Mutating a minibinder against a JAB domain protein

The target is a JAB domain-containing protein from the TACK group: MKLMEIAFPRDLFEGLLQLAKDNHPHEIFLLLRGRMEKMTAYVEEFIFPIGTTFGLGFSGFSPYSLPLDPSIIGSVHSHPSGLPRPSIQDLHSFFGVIMVIVAYPYDLTSTAAYHKSGRMLKIRVI

The starting design is a 66-residue minibinder: RRVKARFRFLLDGELVERTPVEEFDSLSEALRVARRRLRRRGAAYLTLRPDPDGIFDITVFLPPRR

A model of the two together, with the target as the first chain:
Amino acid sequence: MKLMEIAFPRDLFEGLLQLAKDNHPHEIFLLLRGRMEKMTAYVEEFIFPIGTTFGLGFSGFSPYSLPLDPSIIGSVHSHPSGLPRPSIQDLHSFFGVIMVIVAYPYDLTSTAAYHKSGRMLKIRVI
Amino acid sequence: RRVKARFRFLLDGELVERTPVEEFDSLSEALRVARRRLRRRGAAYLTLRPDPDGIFDITVFLPPRR
Repeated sequence: MKLMEIAFPRDLFEGLLQLAKDNHPHEIFLLLRGRMEKMTAYVEEFIFPIGTTFGLGFSGFSPYSLPLDPSIIGSVHSHPSGLPRPSIQDLHSFFGVIMVIVAYPYDLTSTAAYHKSGRMLKIRVI
Repeated sequence: RRVKARFRFLLDGELVERTPVEEFDSLSEALRVARRRLRRRGAAYLTLRPDPDGIFDITVFLPPRR
């Protein structure tokens, strides 16, 4: 089956948007832990790597600080510029299977999710 | 928006410290407090998970023993 959507617990999604707002105009970056069921990736928790929590972009992330773990399904970062589309750099640095971008003004309609194949995924808040 | 969170500290997969549920002015503040404790202990990373009771679990993973 092909992955078609990513589902966030409401508290986590609302928290993500608020974290992005609180750090604007600095980029935030975090990893997604979750599980795949049928065509849906269910986000279960956020992982904040050392050095990247609230003011560093993806370039501050060091994969050496995390164990290999198949439950790490992707990443989230913010775009203070307001465009929730991957840059060329984002595509070259694509981590995991899913990339979520939250863009200014940091609401659902300014959030997009992408599979590593380039296909957009639907976002569901549960 | 105010949030409730509790901190859990793991070393080599074992819980070594746990705080009671506390209130914070924001999730950003709760994470800032967690990051300060991470820095003091040389921590590797932290995670954020919601609890069904509307409480965030913030887990701090301490570096492995050498």

The site centres on a target strand running from Glu44 to Pro49, with Ile50 just beyond it. The binder's fourth strand pairs with this stretch through backbone hydrogen bonds, from binder Ala44, Leu46 and Leu48 to target Ile50, Phe48 and Phe46, respectively. Alongside lies a hydrophobic patch formed by the target's Leu12, Leu19, Phe46, Phe48 and Phe54, bordered by the acidic Asp11, Glu14 and Asp22. The binder's first helix covers part of this patch. All structures and effects on binding described here are computed, not measured.

The first mutant combines Thr47Phe and Arg49Asn, and is predicted to bind far worse than the start. Both positions lie on the binder's pairing strand, where Thr47 hydrogen-bonds to target Glu45 and rests against Ile47, while Arg49 forms a salt bridge with the same glutamate. The mutant cannot be placed on the target with confidence. Removing the hydroxyl and the positive charge together plausibly leaves Glu45 poorly partnered, but the blame cannot be divided, and we keep the starting design.

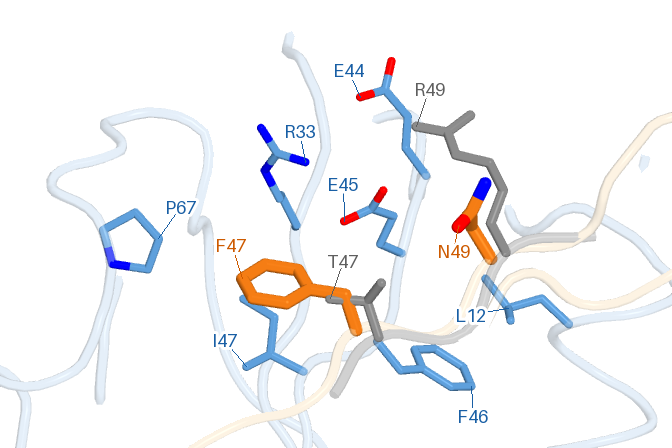
Thr47Phe and Arg49Asn near target Glu45, Phe46 and Ile47, with old side chains in gray, new ones in orange and target residues in blue. The close-ups each come from a single predicted structure, whose polar contacts are dashed; a bond that most other predictions lack is treated as absent in the text.

The computed effect of Pro50Val is an improvement. At the end of the pairing strand, the proline lies against the target's Pro9 and Leu12, whereas valine touches Asp11 instead. That exchange does not obviously explain the gain, although valine suits a strand and restores the backbone NH that proline lacks. This mutant becomes the running best.

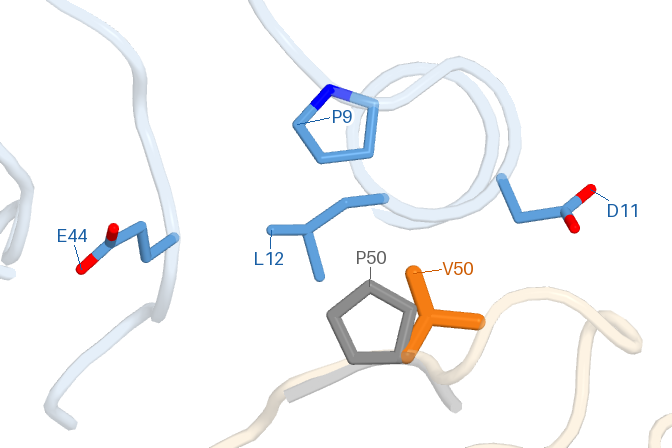
Pro50Val with target Pro9, Asp11 and Leu12.

Our model suggests that Leu31Phe with Pro63Leu enhances recognition of the target. From the binder's helix, Leu31 reaches target Leu19, Phe48 and Phe54, and the new ring sits against Leu19 and Phe48. Loop position 63 makes no lasting contact in either form. An aromatic ring on this hydrophobic patch is an appealing explanation, but it is not tested alone. Both mutations are carried forward.

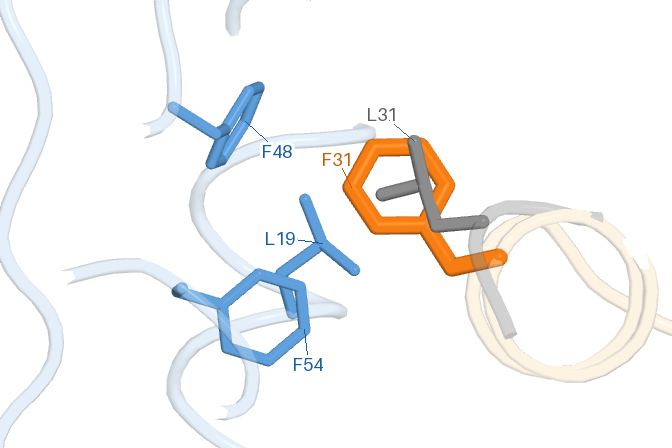
Leu31Phe with target Leu19, Phe48 and Phe54.

Next is Ser28Thr, predicted to make little difference. This helix residue lies against target Asp22 and hydrogen-bonds to it, and threonine does the same. The hydroxyl is preserved and the extra methyl appears to add nothing, so serine stays.

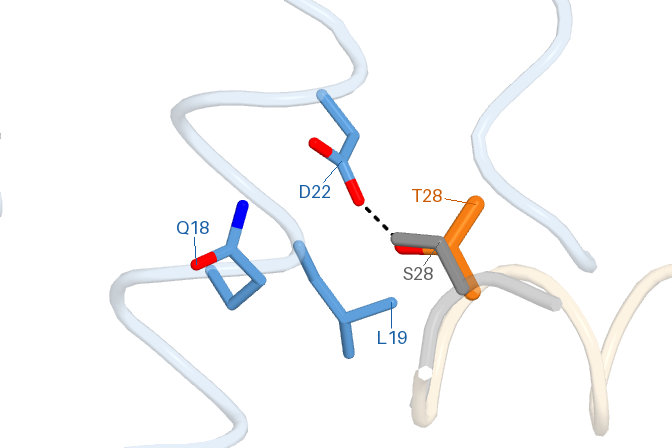
Ser28Thr with target Gln18, Leu19 and Asp22.

Judged against the running best, Phe56Leu is neutral in the prediction. On the binder's fifth strand, Phe56 touches target Asp11 and Leu12. The shorter leucine holds neither contact, and binder Leu27 also loses touch with target Leu19. These contacts therefore seem to contribute little, but with no gain the running best keeps Phe56.

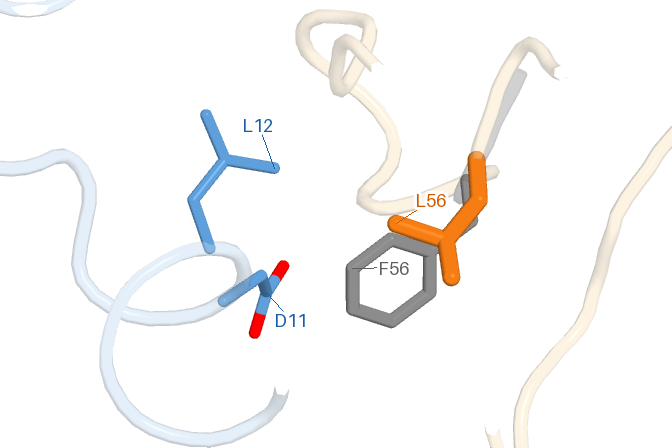
Phe56Leu with target Asp11 and Leu12.

Leu48Tyr together with Phe56Asn is expected to hinder recognition severely. Tyrosine keeps the leucine's contacts with target Leu12, Phe46 and Phe48 and its backbone bond, while Asn56 leaves the target's surface. Binder Val50 gains Leu12, but Thr47 and Arg49 lose their polar bonds to target Glu45. A bulky phenol may shift the strand, or asparagine may unsettle the binder's own packing. Neither mutation is kept.

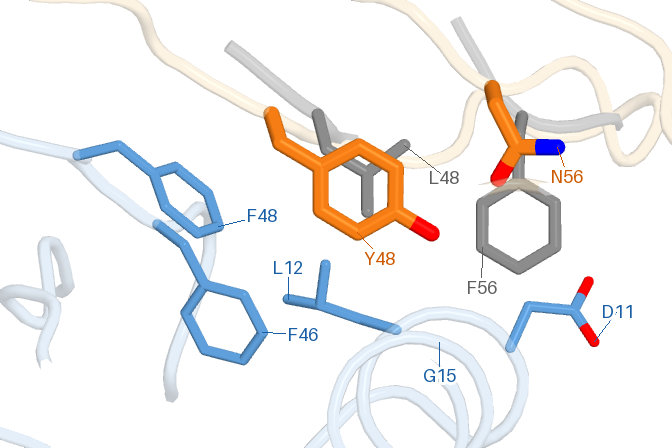
Leu48Tyr and Phe56Asn with target Asp11, Leu12, Phe46 and Phe48.

For Leu27Met with Phe31Asn, the prediction is weaker binding. Both are on the binder's helix. Leu27 covers target Gly15 and Leu19, but methionine meets Gln18 instead. Asn31 gives up the ring's packing against Leu19 and Phe48, and only grazes Leu19, Asp22 and Phe54. Binder Arg35 finds a hydrogen bond to target Asn23, while Ser28 fits less closely against Asp22. The likely cost is poorer coverage of the hydrophobic patch, and the pair is dropped.

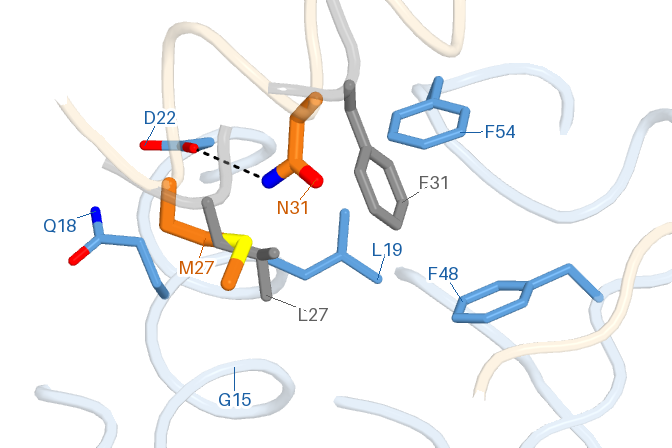
Leu27Met and Phe31Asn with target Gly15, Gln18, Leu19, Asp22, Phe48 and Phe54.

Arg35Trp with Leu48Phe gives a computed reduction in binding. Helix position 35 has no stable contact here as either residue. The new ring at 48 keeps the backbone bond and target Leu12 and Phe46, but trades target Phe48 for Leu30. Binder Val50 picks up Leu12, while Leu27 loses target Leu19 and Phe56 loses Asp11. This rearrangement hints that a ring fits less well than leucine, though the tryptophan could also be responsible. The running best stands.

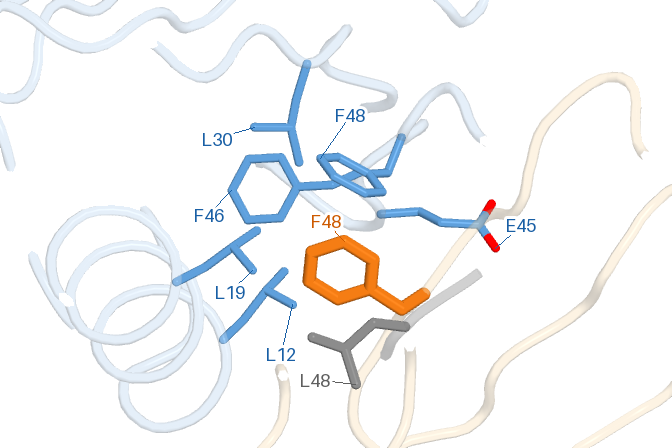
Leu48Phe with target Leu12, Leu30, Phe46 and Phe48.

The model suggests that Gly42Arg with Leu46Val improves recognition. Loop position 42 makes no persistent contact before or after. Val46 keeps the backbone bond to target Phe48 but no longer packs against it, and binder Phe31 loses target Leu19. The contacts do not explain the gain. Valine's preference for strands or extra positive charge near an acidic site might contribute. Both mutations join the running best.

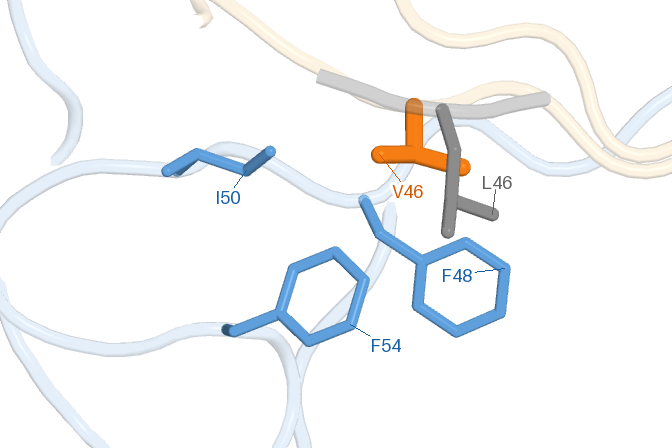
Leu46Val with target Phe48, Ile50 and Phe54.

Ala44Ser with Val50Ile is predicted to weaken binding greatly. These positions sit at opposite ends of the pairing strand, with Ala44 backbone-bonded to target Ile50 and Val50 against target Asp11. No reliable bound arrangement emerges for the mutant, so there are no new contacts to inspect. Both changes look conservative, and we cannot say whether the added hydroxyl, the added bulk or their combination is responsible. Ala44 and Val50 remain.

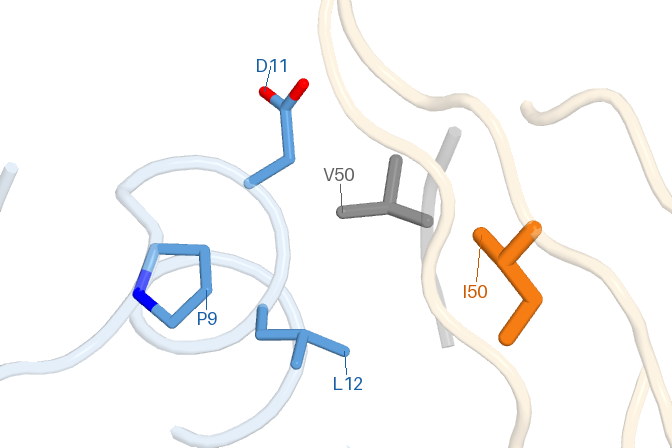
Val50Ile, laid onto the earlier design's pose, with target Pro9, Asp11 and Leu12.

The modelled effect of Phe31Tyr is a reduction in binding. In the running best, Phe31 lies against target Phe48 and Phe54. Tyrosine retains these and adds Leu19, and binder Tyr45 gains target Leu66, so more contact is not necessarily better. The only chemical difference is a hydroxyl, which may be costly to strip of water on this hydrophobic surface. Phenylalanine stays.

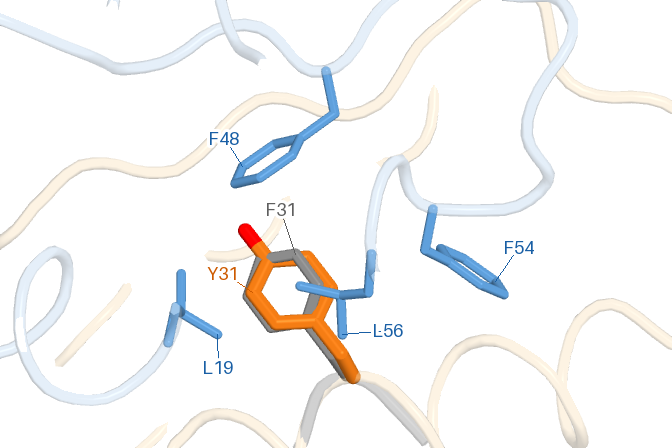
Phe31Tyr with target Leu19, Phe48 and Phe54.

Our model suggests that Arg1His does not appreciably affect recognition. The binder's N-terminal arginine forms a salt bridge with target Glu14, while histidine makes no lasting contact. Binder Tyr45 again picks up target Leu66. A salt bridge at an exposed chain end is often worth little, since water competes for both charges. The mutation is not adopted.

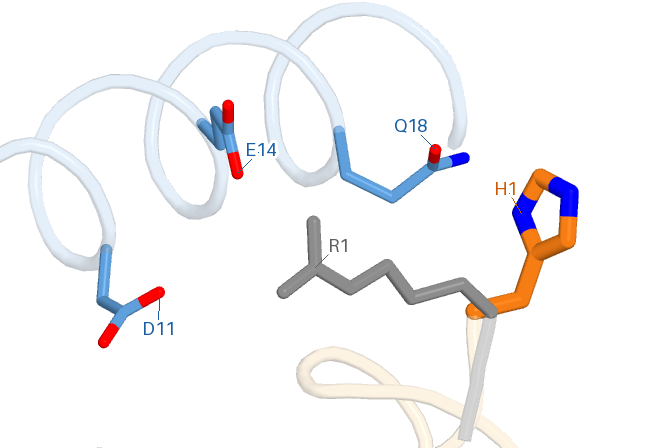
Arg1His with target Asp11, Glu14 and Gln18.

At the same position, Arg1Gln is predicted to leave binding about the same. Uncharged glutamine also gives up the bridge to target Glu14, this time with no gain elsewhere. That strengthens the inference that the bridge is dispensable, though Arg1 remains in the running best.

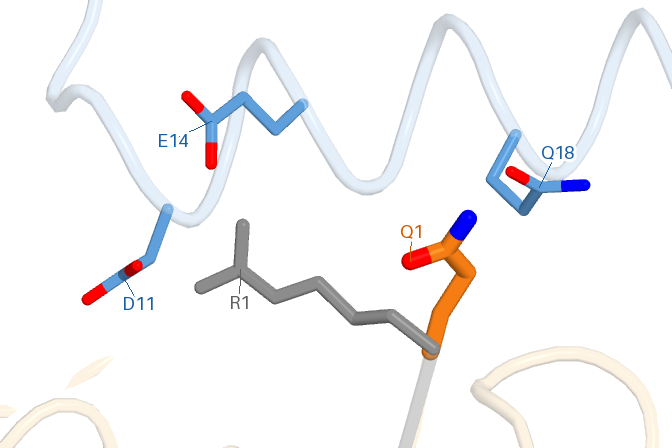
Arg1Gln with target Asp11, Glu14 and Gln18.

Val3Ile with Val46Leu has a neutral computed effect. Position 3, on the binder's first strand, has no stable target contact either way. Leu46 keeps the backbone bond and restores packing against target Phe48. Binder Phe31 regains target Leu19, and Arg35 hydrogen-bonds to the backbone of target Gly55. Position 46 thus seems to accept either side chain, which cautions against crediting valine alone for the earlier gain. The running best is unchanged.

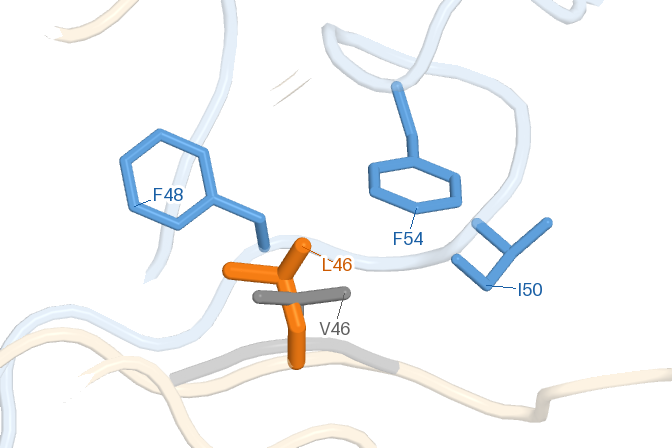
Val46Leu with target Phe48, Ile50 and Phe54.

Tyr45Phe with Thr47Asn is expected to hinder recognition. On the pairing strand, Phe45 rests on target Ile47 just as tyrosine does. Asn47 keeps a hydrogen bond to target Glu45 but loses threonine's packing against Glu45 and Ile47. Threonine's branched shape may matter as well as its hydroxyl, although the lost tyrosine hydroxyl cannot be ruled out. Neither mutation is retained.

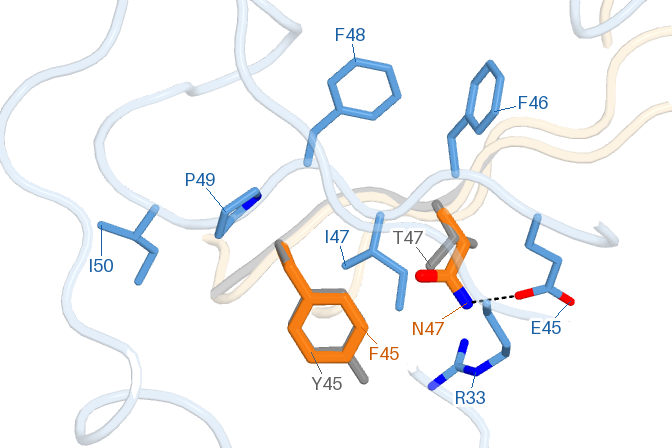
Tyr45Phe and Thr47Asn with target Glu45, Ile47 and Pro49.

Leu48Asn is predicted to reduce binding sharply. Asparagine keeps the backbone bond to target Phe46 and still touches Phe48, but loses the packing against Leu12 and Phe46. Farther along the strand, binder Ala44 loses its backbone bond to target Ile50. This mutation is made alone, so it points directly to position 48, where a small amide probably cannot replace a well-fitted hydrophobic anchor. Leucine stays.

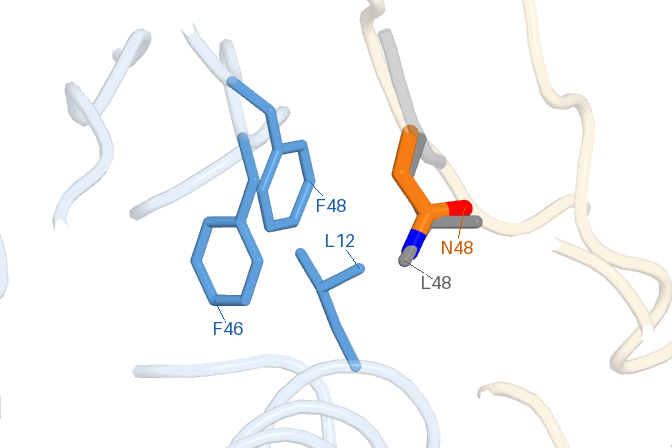
Leu48Asn with target Leu12, Phe46 and Phe48.

The best design overall carries Leu31Phe, Gly42Arg, Leu46Val, Pro50Val and Pro63Leu. It is predicted to bind far better than the start, with a confidently modelled interface.

Its sequence is: RRVKARFRFLLDGELVERTPVEEFDSLSEAFRVARRRLRRRRAAYVTLRVDPDGIFDITVFLLPRR

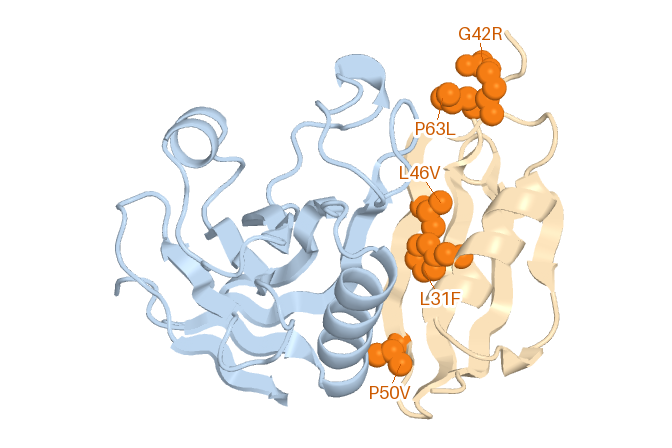
The final complex, with the target in pale blue, the binder in pale orange and the side chains that differ from the start as orange spheres.

For this target, the predictions favor a binder strand paired through positions 44, 46 and 48 with target Ile50, Phe48 and Phe46. Its clearest anchor is leucine at 48, set among the target's Leu12, Phe46 and Phe48. Asparagine there is strongly disfavored, and aromatic rings also fared worse, though only in double mutants. On the strand's other face, the favored arrangement has binder Tyr45 over target Ile47, with Thr47 and Arg49 offering a hydroxyl and a positive charge to target Glu45. Position 46 appears to take valine or leucine, and valine is preferred to proline at 50. Changing the strand's ends together to Ser44 and Ile50 is best avoided.

On the binder's helix, the predictions favor Leu27 over target Gly15 and Leu19, a small hydroxyl-bearing residue at 28 facing Asp22, and phenylalanine at 31 against target Phe48 and Phe54. Binder positions 1 and 56 are more forgiving, tolerating histidine or glutamine and leucine, respectively. Above all, the predictions favor preserving the strand pairing and keeping polar groups off the hydrophobic patch.